Design review of a minibinder against a bacterial cyclophilin TM1367-like domain

The binder covers a surface of the cyclophilin TM1367-like domain-containing protein where strands carrying tryptophan and tyrosine lie beside a short helix and loops containing proline and valine. It has 67 residues and meets this surface with two helices.

Target sequence: MPTTVIIKTGALIIPAELNDSLSAKKLRTLLPLELSMSRWGDEYYGDCGIDVELSQEAREVMEVGELAVWPAGKALCIFFGPTPVSSGIEPRAVSPVNPVGKLTGHYDVMKKLGSSVHVRIEISK

Starting binder sequence: DEVEELAPSIEIAIERLRMVMSRLRRAARSGDRSSDEVRFLLRQIAILIRTLRRLIERYERARRRSQ

A model of the two together, with the target as the first chain:
Amino acid sequence: MPTTVIIKTGALIIPAELNDSLSAKKLRTLLPLELSMSRWGDEYYGDCGIDVELSQEAREVMEVGELAVWPAGKALCIFFGPTPVSSGIEPRAVSPVNPVGKLTGHYDVMKKLGSSVHVRIEISK
Amino acid sequence: DEVEELAPSIEIAIERLRMVMSRLRRAARSGDRSSDEVRFLLRQIAILIRTLRRLIERYERARRRSQ
């Protein structure tokens, strides 16, 4: 069953869904999670200490709105548009990431945020 | 413009490479860490270096266009 979460930053509340992958299940065990995230194009990433192996579903090219775990940096990633290595409109990760879910709310609000954000992620009822 | 955006983008990619190198340094010091983790981290470092090269090439193309 997919897990519904909310991502809080400042006054913004952005809903998301985690998938049923092993990486998503591991991420769920860390919730509620507070972390600082840094911006890289239209990606936020932040070290959350998650310890997972690279999955067979790992990708570099992502969909707009996707959440992923970056195993190399033990980090959560949120993709909401092109990154500096994108060829077009599709986000591209710095190196392979494990997809873990998707934003279900409006991602355009994230494009207005700054170079870093403090984020709280929790399970939604 | 693109040149002005790419310079800090390269800087951040270098910082992400530093994150992985720090992890490799820790794994090497642990002694009994599996060679699988060290091999994984070395492969990721190689990929990150290719990502940096791609950014540098994009920067150079953008710089030539602005001149």

All structures and outcomes here are computed predictions, and none has been tested experimentally. Each round makes its changes to the running best, which is at first the starting design.

1. With F40->Q and L55->F, the design ranks far lower than the start. In the starting binder, F40 rests against target L54, P71 and A72, and L55 against target P84 and V85. The variant cannot be placed reliably, so a lost nonpolar contact at 40 and crowding at 55 are only possible explanations.

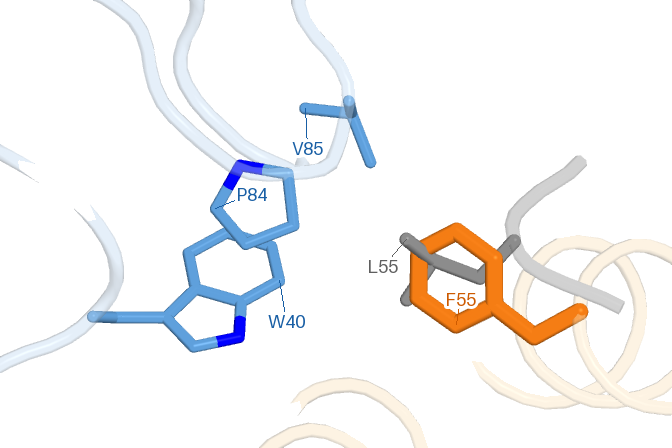
L55->F near target W40, P84 and V85, with the old side chain in gray, the new one in orange and target residues in blue. Each close-up shows one of several predicted models, with close polar atoms joined by dashes; the text follows the consensus of the predictions, so the two can differ.

2. S9->L and V20->W send computed binding sharply down. Binder S9 touches target P84 and has a backbone hydrogen bond to target W40, while binder V20 sits against target W70 and A72. Both replacements are much larger and may not fit, but there is no dependable model of the complex to show this.

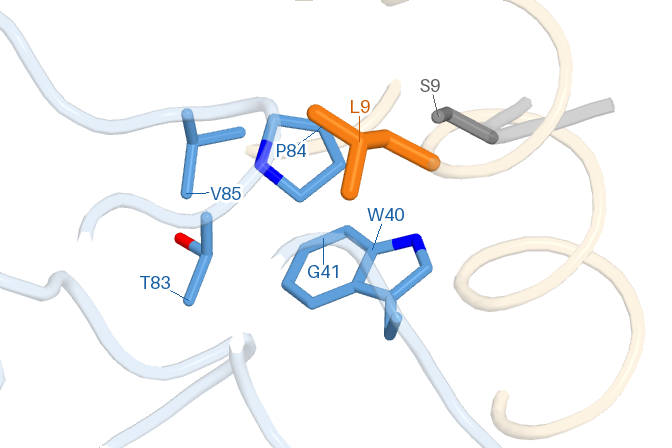
S9->L, with the variant laid onto the earlier design's pose, near target W40, P84 and V85.

3. The pair M19->Q and V20->L comes out behind in the prediction. Binder residue 19 leaves target W70 and hydrogen bonds to the backbone of target G73. Binder L20 keeps the valine's partners, but binder L48 also loses target W70. Poorer coverage of that ring is a plausible cost.

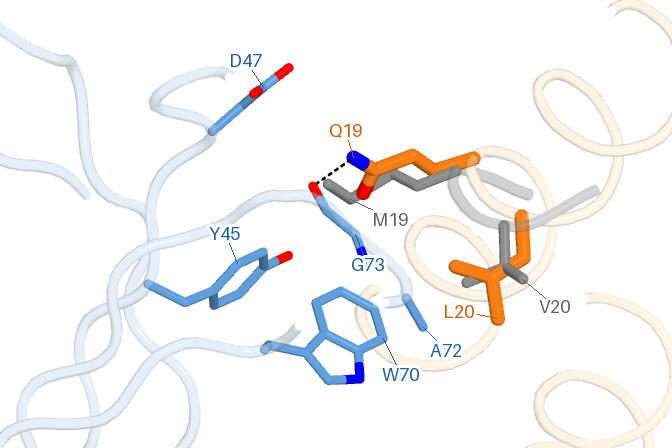
M19->Q and V20->L beside target W70, A72 and G73.

4. A design with R16->N and R58->A is expected to be a much weaker binder. Binder R16 forms a salt bridge with target E43 and lies along target Y45, W70 and V94, and binder R58 hydrogen bonds to the backbone of target P84. The short replacements probably cannot reach these partners, though the variant's placement is too uncertain to tell.

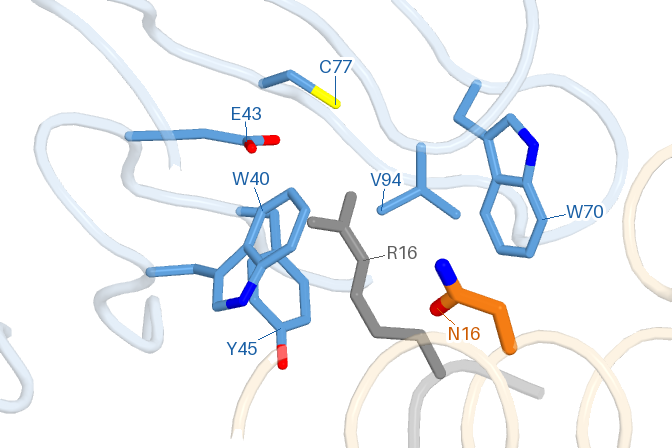
R16->N among target E43, Y45, W70 and V94.

5. With R16->M and R23->N, the design ranks higher and becomes the running best. Binder M16 gives up the salt bridge, keeps target Y45, W70 and V94, and adds target W40, an aromatic setting that suits a flexible nonpolar chain. Binder N23 loses the hydrogen bond to target P71, keeps the one to the A72 backbone, and removes a positive charge beside target K74. Elsewhere, binder M19 gains target Y45 and D47, while binder L55 slips off target P84 and V85. Either change could account for the gain.

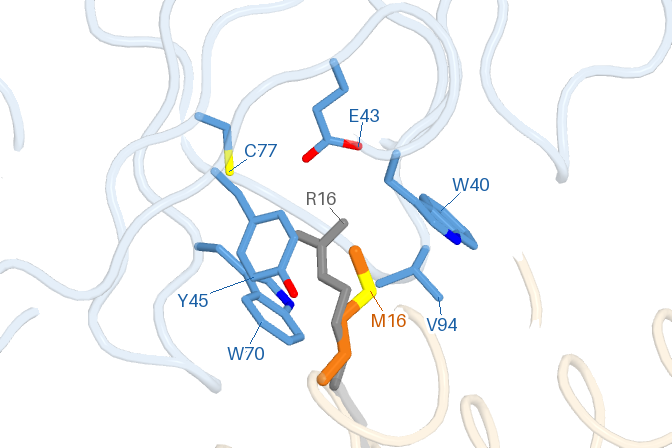
R16->M among target W40, E43, Y45, W70 and V94.

6. F40->S and I47->Y leave the design far behind in the prediction. Binder Y47 keeps target S95, adds P96 and hydrogen bonds to target E60, but binder S40 makes no lasting contact where phenylalanine covered target L54, P71 and A72. Uncovering that patch may outweigh anything the tyrosine adds.

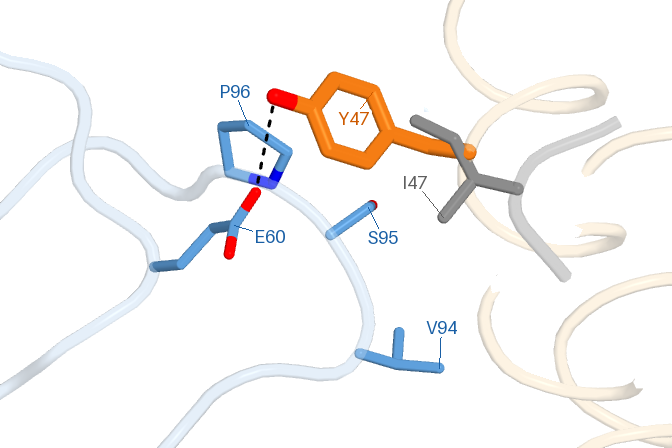
I47->Y beside target E60, S95 and P96.

7. Computed binding goes down with M19->K and L41->I. Binder K19 forms a salt bridge with target D47 but loses methionine's contacts with target Y45 and W70, and binder residue 41 lets go of target A72. The charge pair seems a poor exchange for the nonpolar packing.

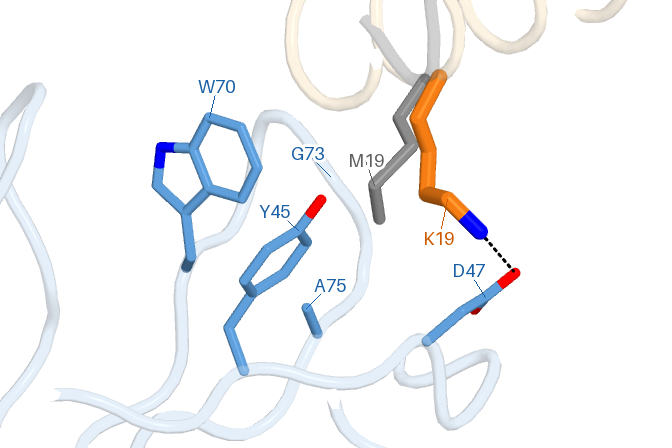
M19->K near target Y45, D47 and W70.

8. The variant carrying L55->V and R58->H ranks lower. Binder V55 settles against target P84 and V85, where leucine made only glancing contact, and binder H58 keeps the hydrogen bond to the P84 backbone. Binder Q44 loses its hydrogen bond to target S95, but binder T51 gains one to target V94, so the contacts do not clearly explain the drop.

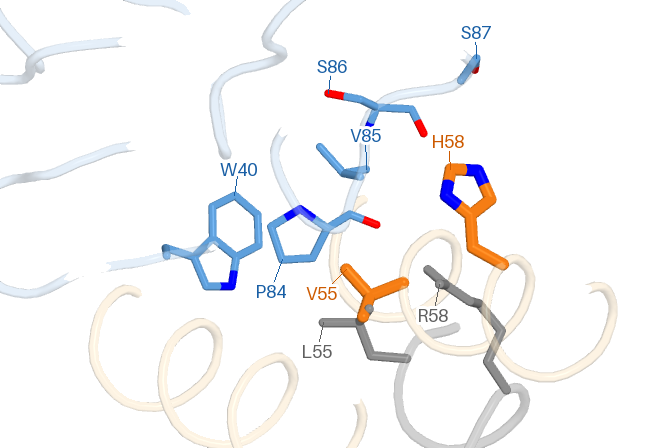
L55->V and R58->H near target W40, P84 and V85.

9. After Q44->F and T51->Y, computed binding falls steeply. In the running best, Q44 touches target A72 and hydrogen bonds to target S95, and T51 rests on target V94. Large rings may hold the second helix off the surface, although the prediction offers no trustworthy arrangement to inspect.

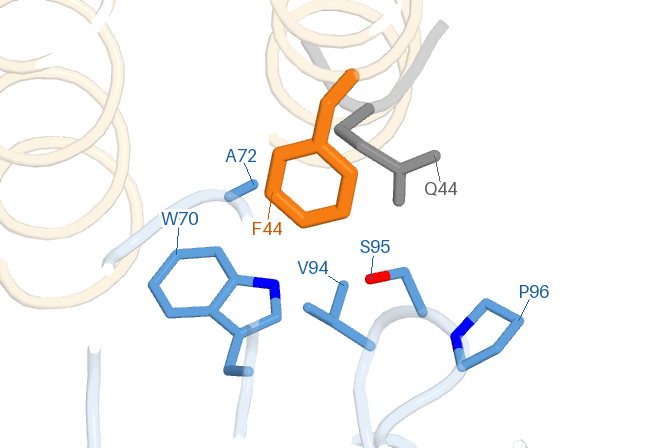
Q44->F near target W70, A72 and S95.

10. V20->I and Q44->V leave the ranking about level and are not kept. Binder I20 meets target W70 and A72 as valine does. Binder V44 still touches target A72 but cannot hydrogen bond to target S95, which suggests that this bond is dispensable.

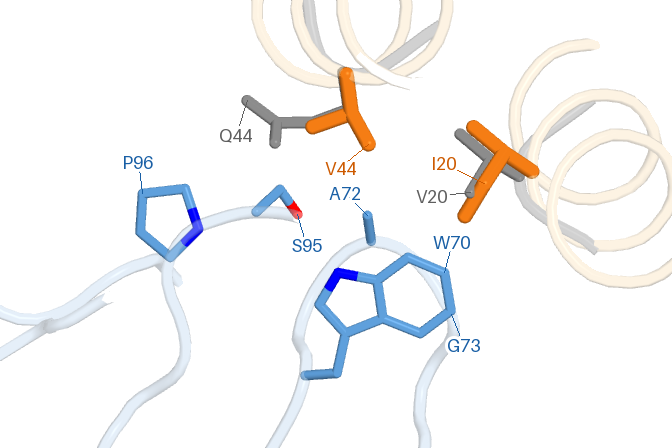
V20->I and Q44->V beside target W70, A72 and S95.

11. With P8->D and I12->G, the design comes out ahead in the prediction and is the new running best. Binder D8 only grazes target W40, where proline had no regular contact, and binder G12 gives up most of isoleucine's packing on target W40 and Y45. Meanwhile, binder E15 gains packing and a hydrogen bond with target Y45. Removing bulk may let the first helix seat better, but neither change is tested alone.

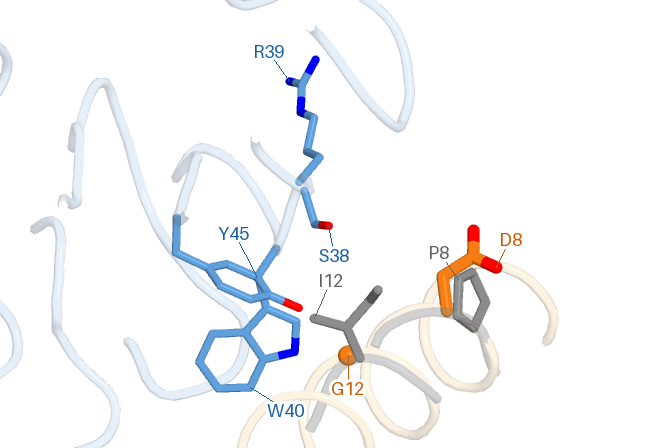
I12->G and P8->D near target S38, W40 and Y45.

12. I14->T with E37->K makes little difference to computed binding, and the running best stands. Binder position 14 has no regular target contact before or after. Binder K37 gains a salt bridge with target D51, while binder E15 loses its hydrogen bond to target Y45. These effects may cancel, or both may be small.

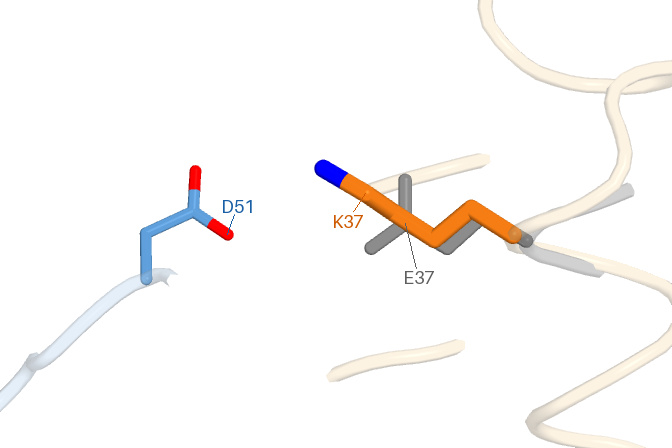
E37->K beside target D51.

13. A design with E15->H and G31->A ranks about the same and is set aside. Binder H15 keeps glutamate's packing and hydrogen bond with target Y45 and drops the bond to target S38, apparently at little cost. Binder position 31, in a loop, stays out of the interface.

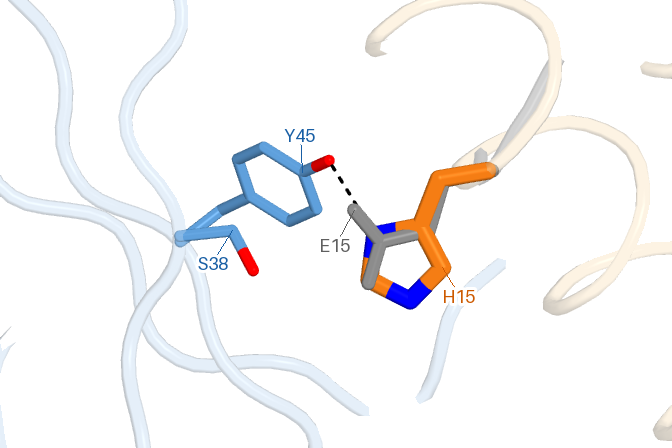
E15->H beside target S38 and Y45.

14. E15->N and V20->A come out roughly even in the prediction and are not carried forward. Binder N15 retains only the hydrogen bond to target Y45, and binder A20 leaves target W70 and just brushes A72. Neither position seems to need its full original side chain.

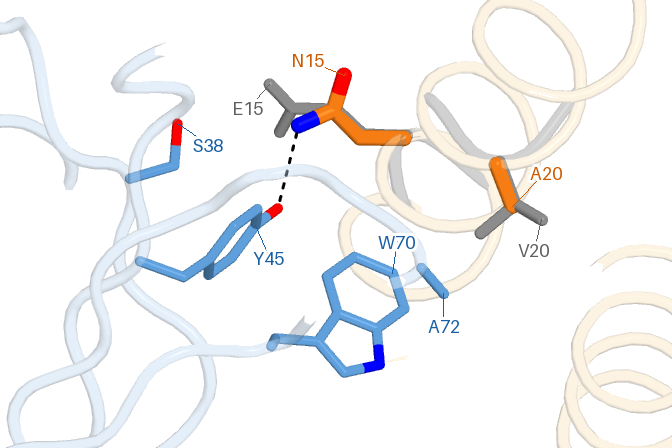
E15->N and V20->A near target S38, Y45, W70 and A72.

15. With G12->Y and L48->Q, the design is expected to be a far weaker binder. Binder Y12 packs against target W40, Y45 and V94, but binder S9 loses target P84 and its backbone hydrogen bond to target W40. Binder Q48 trades packing on target W70 and V94 for a hydrogen bond to target S95. A displaced first helix, a polar group in a nonpolar site, or both could be responsible.

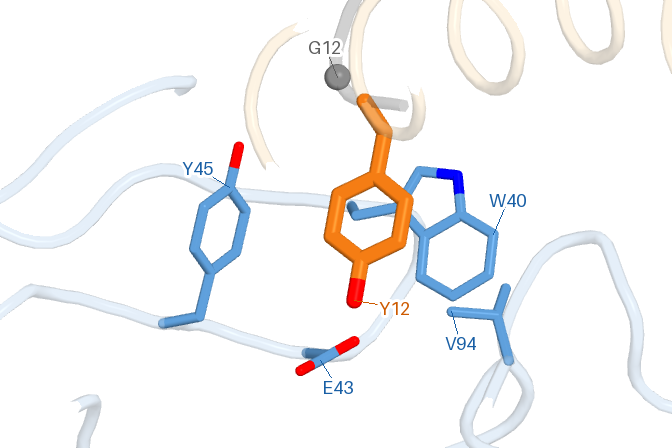
G12->Y among target W40, Y45 and V94.

16. E15->K and R58->K hold computed binding about steady, so the running best is unchanged. Binder K15 contacts target S38 but leaves Y45, and binder K58 loses arginine's hydrogen bond to the backbone of target P84. Neither lost interaction appears essential, which also cautions against crediting round 11 to binder E15.

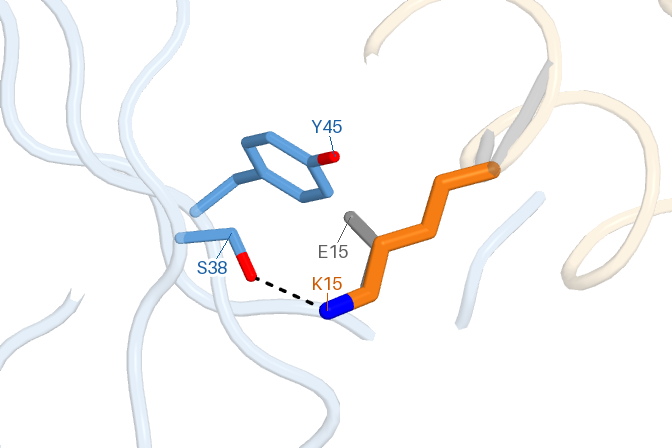
E15->K beside target S38 and Y45.

17. The combination of A13->M and M19->E ranks lower. Binder M13 reaches target W40 and V94, where alanine hardly made contact. Binder E19, however, loses target Y45 and W70 and brings a negative charge close to target D47. As in rounds 3 and 7, a polar residue at 19 accompanies both the loss of W70 and a lower rank.

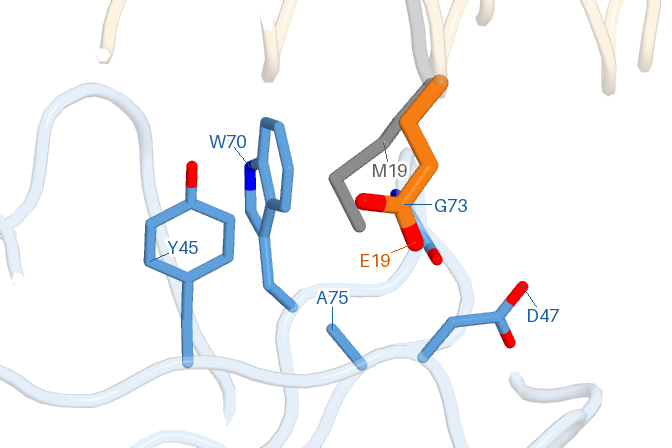
M19->E near target Y45, D47 and W70.

18. M16->R and E37->K finish about level with the running best, which stays. Binder R16 regains the salt bridge with target E43 and loses target W40, and binder K37 again pairs with target D51. Arginine and methionine look comparable here, hinting that R23->N mattered in round 5, though the surrounding sequence now differs.

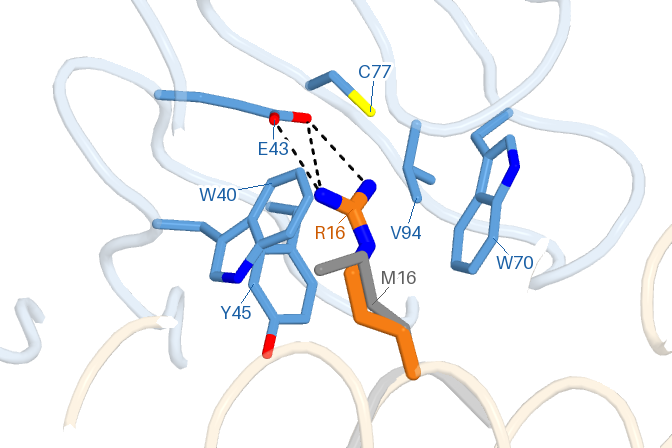
M16->R among target W40, E43, Y45, W70 and V94.

19. S9->A and M16->W put the design behind in the prediction. Binder A9 keeps serine's contacts. Binder W16 keeps methionine's partners and adds target E43, but binder M19 loses target D47 and W70. The bulky ring may be pushing its neighbor out of place.

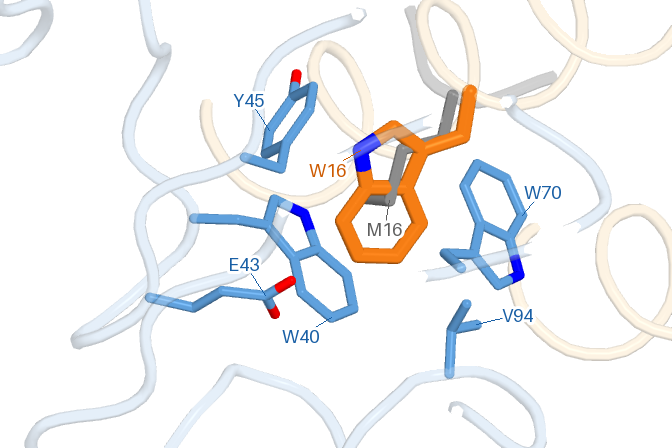
M16->W among target W40, E43, Y45, W70 and V94.

The best design overall is the one from round 11, carrying P8->D, I12->G, R16->M and R23->N. It ranks higher than the start, and its interface is predicted with confidence.

Final binder sequence: DEVEELADSIEGAIEMLRMVMSNLRRAARSGDRSSDEVRFLLRQIAILIRTLRRLIERYERARRRSQ

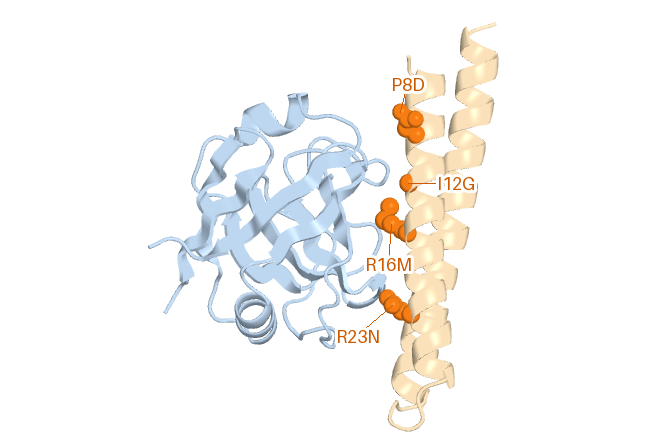
The final complex, with the target in pale blue, the binder in pale orange and the side chains that differ from the start as orange spheres.

The predictions favor a binder that covers target W40, Y45, W70 and V94 with medium-sized nonpolar side chains. Because changes always come in pairs, each position's role is an inference. The core appears to be binder M16, M19 and L48, with binder F40 covering target L54, P71 and A72. Binder position 16 suits a long flexible chain, either methionine or arginine, while position 19 fares best with methionine. Glycine at 12 together with aspartate at 8 is favored, as is a neutral hydrogen bonding residue at 23, beside target K74.

The predictions leave latitude at binder positions 15 and 37, and they accept alanine, valine or isoleucine at 20, valine at 44 and lysine at 58. They disfavor designs with polar residues at 19, 40 or 48, and those that add large rings at 12, 16, 20, 44, 47, 51 or 55. In these models, a new salt bridge or hydrogen bond does not make up for lost nonpolar packing at binder positions 19, 40 or 48.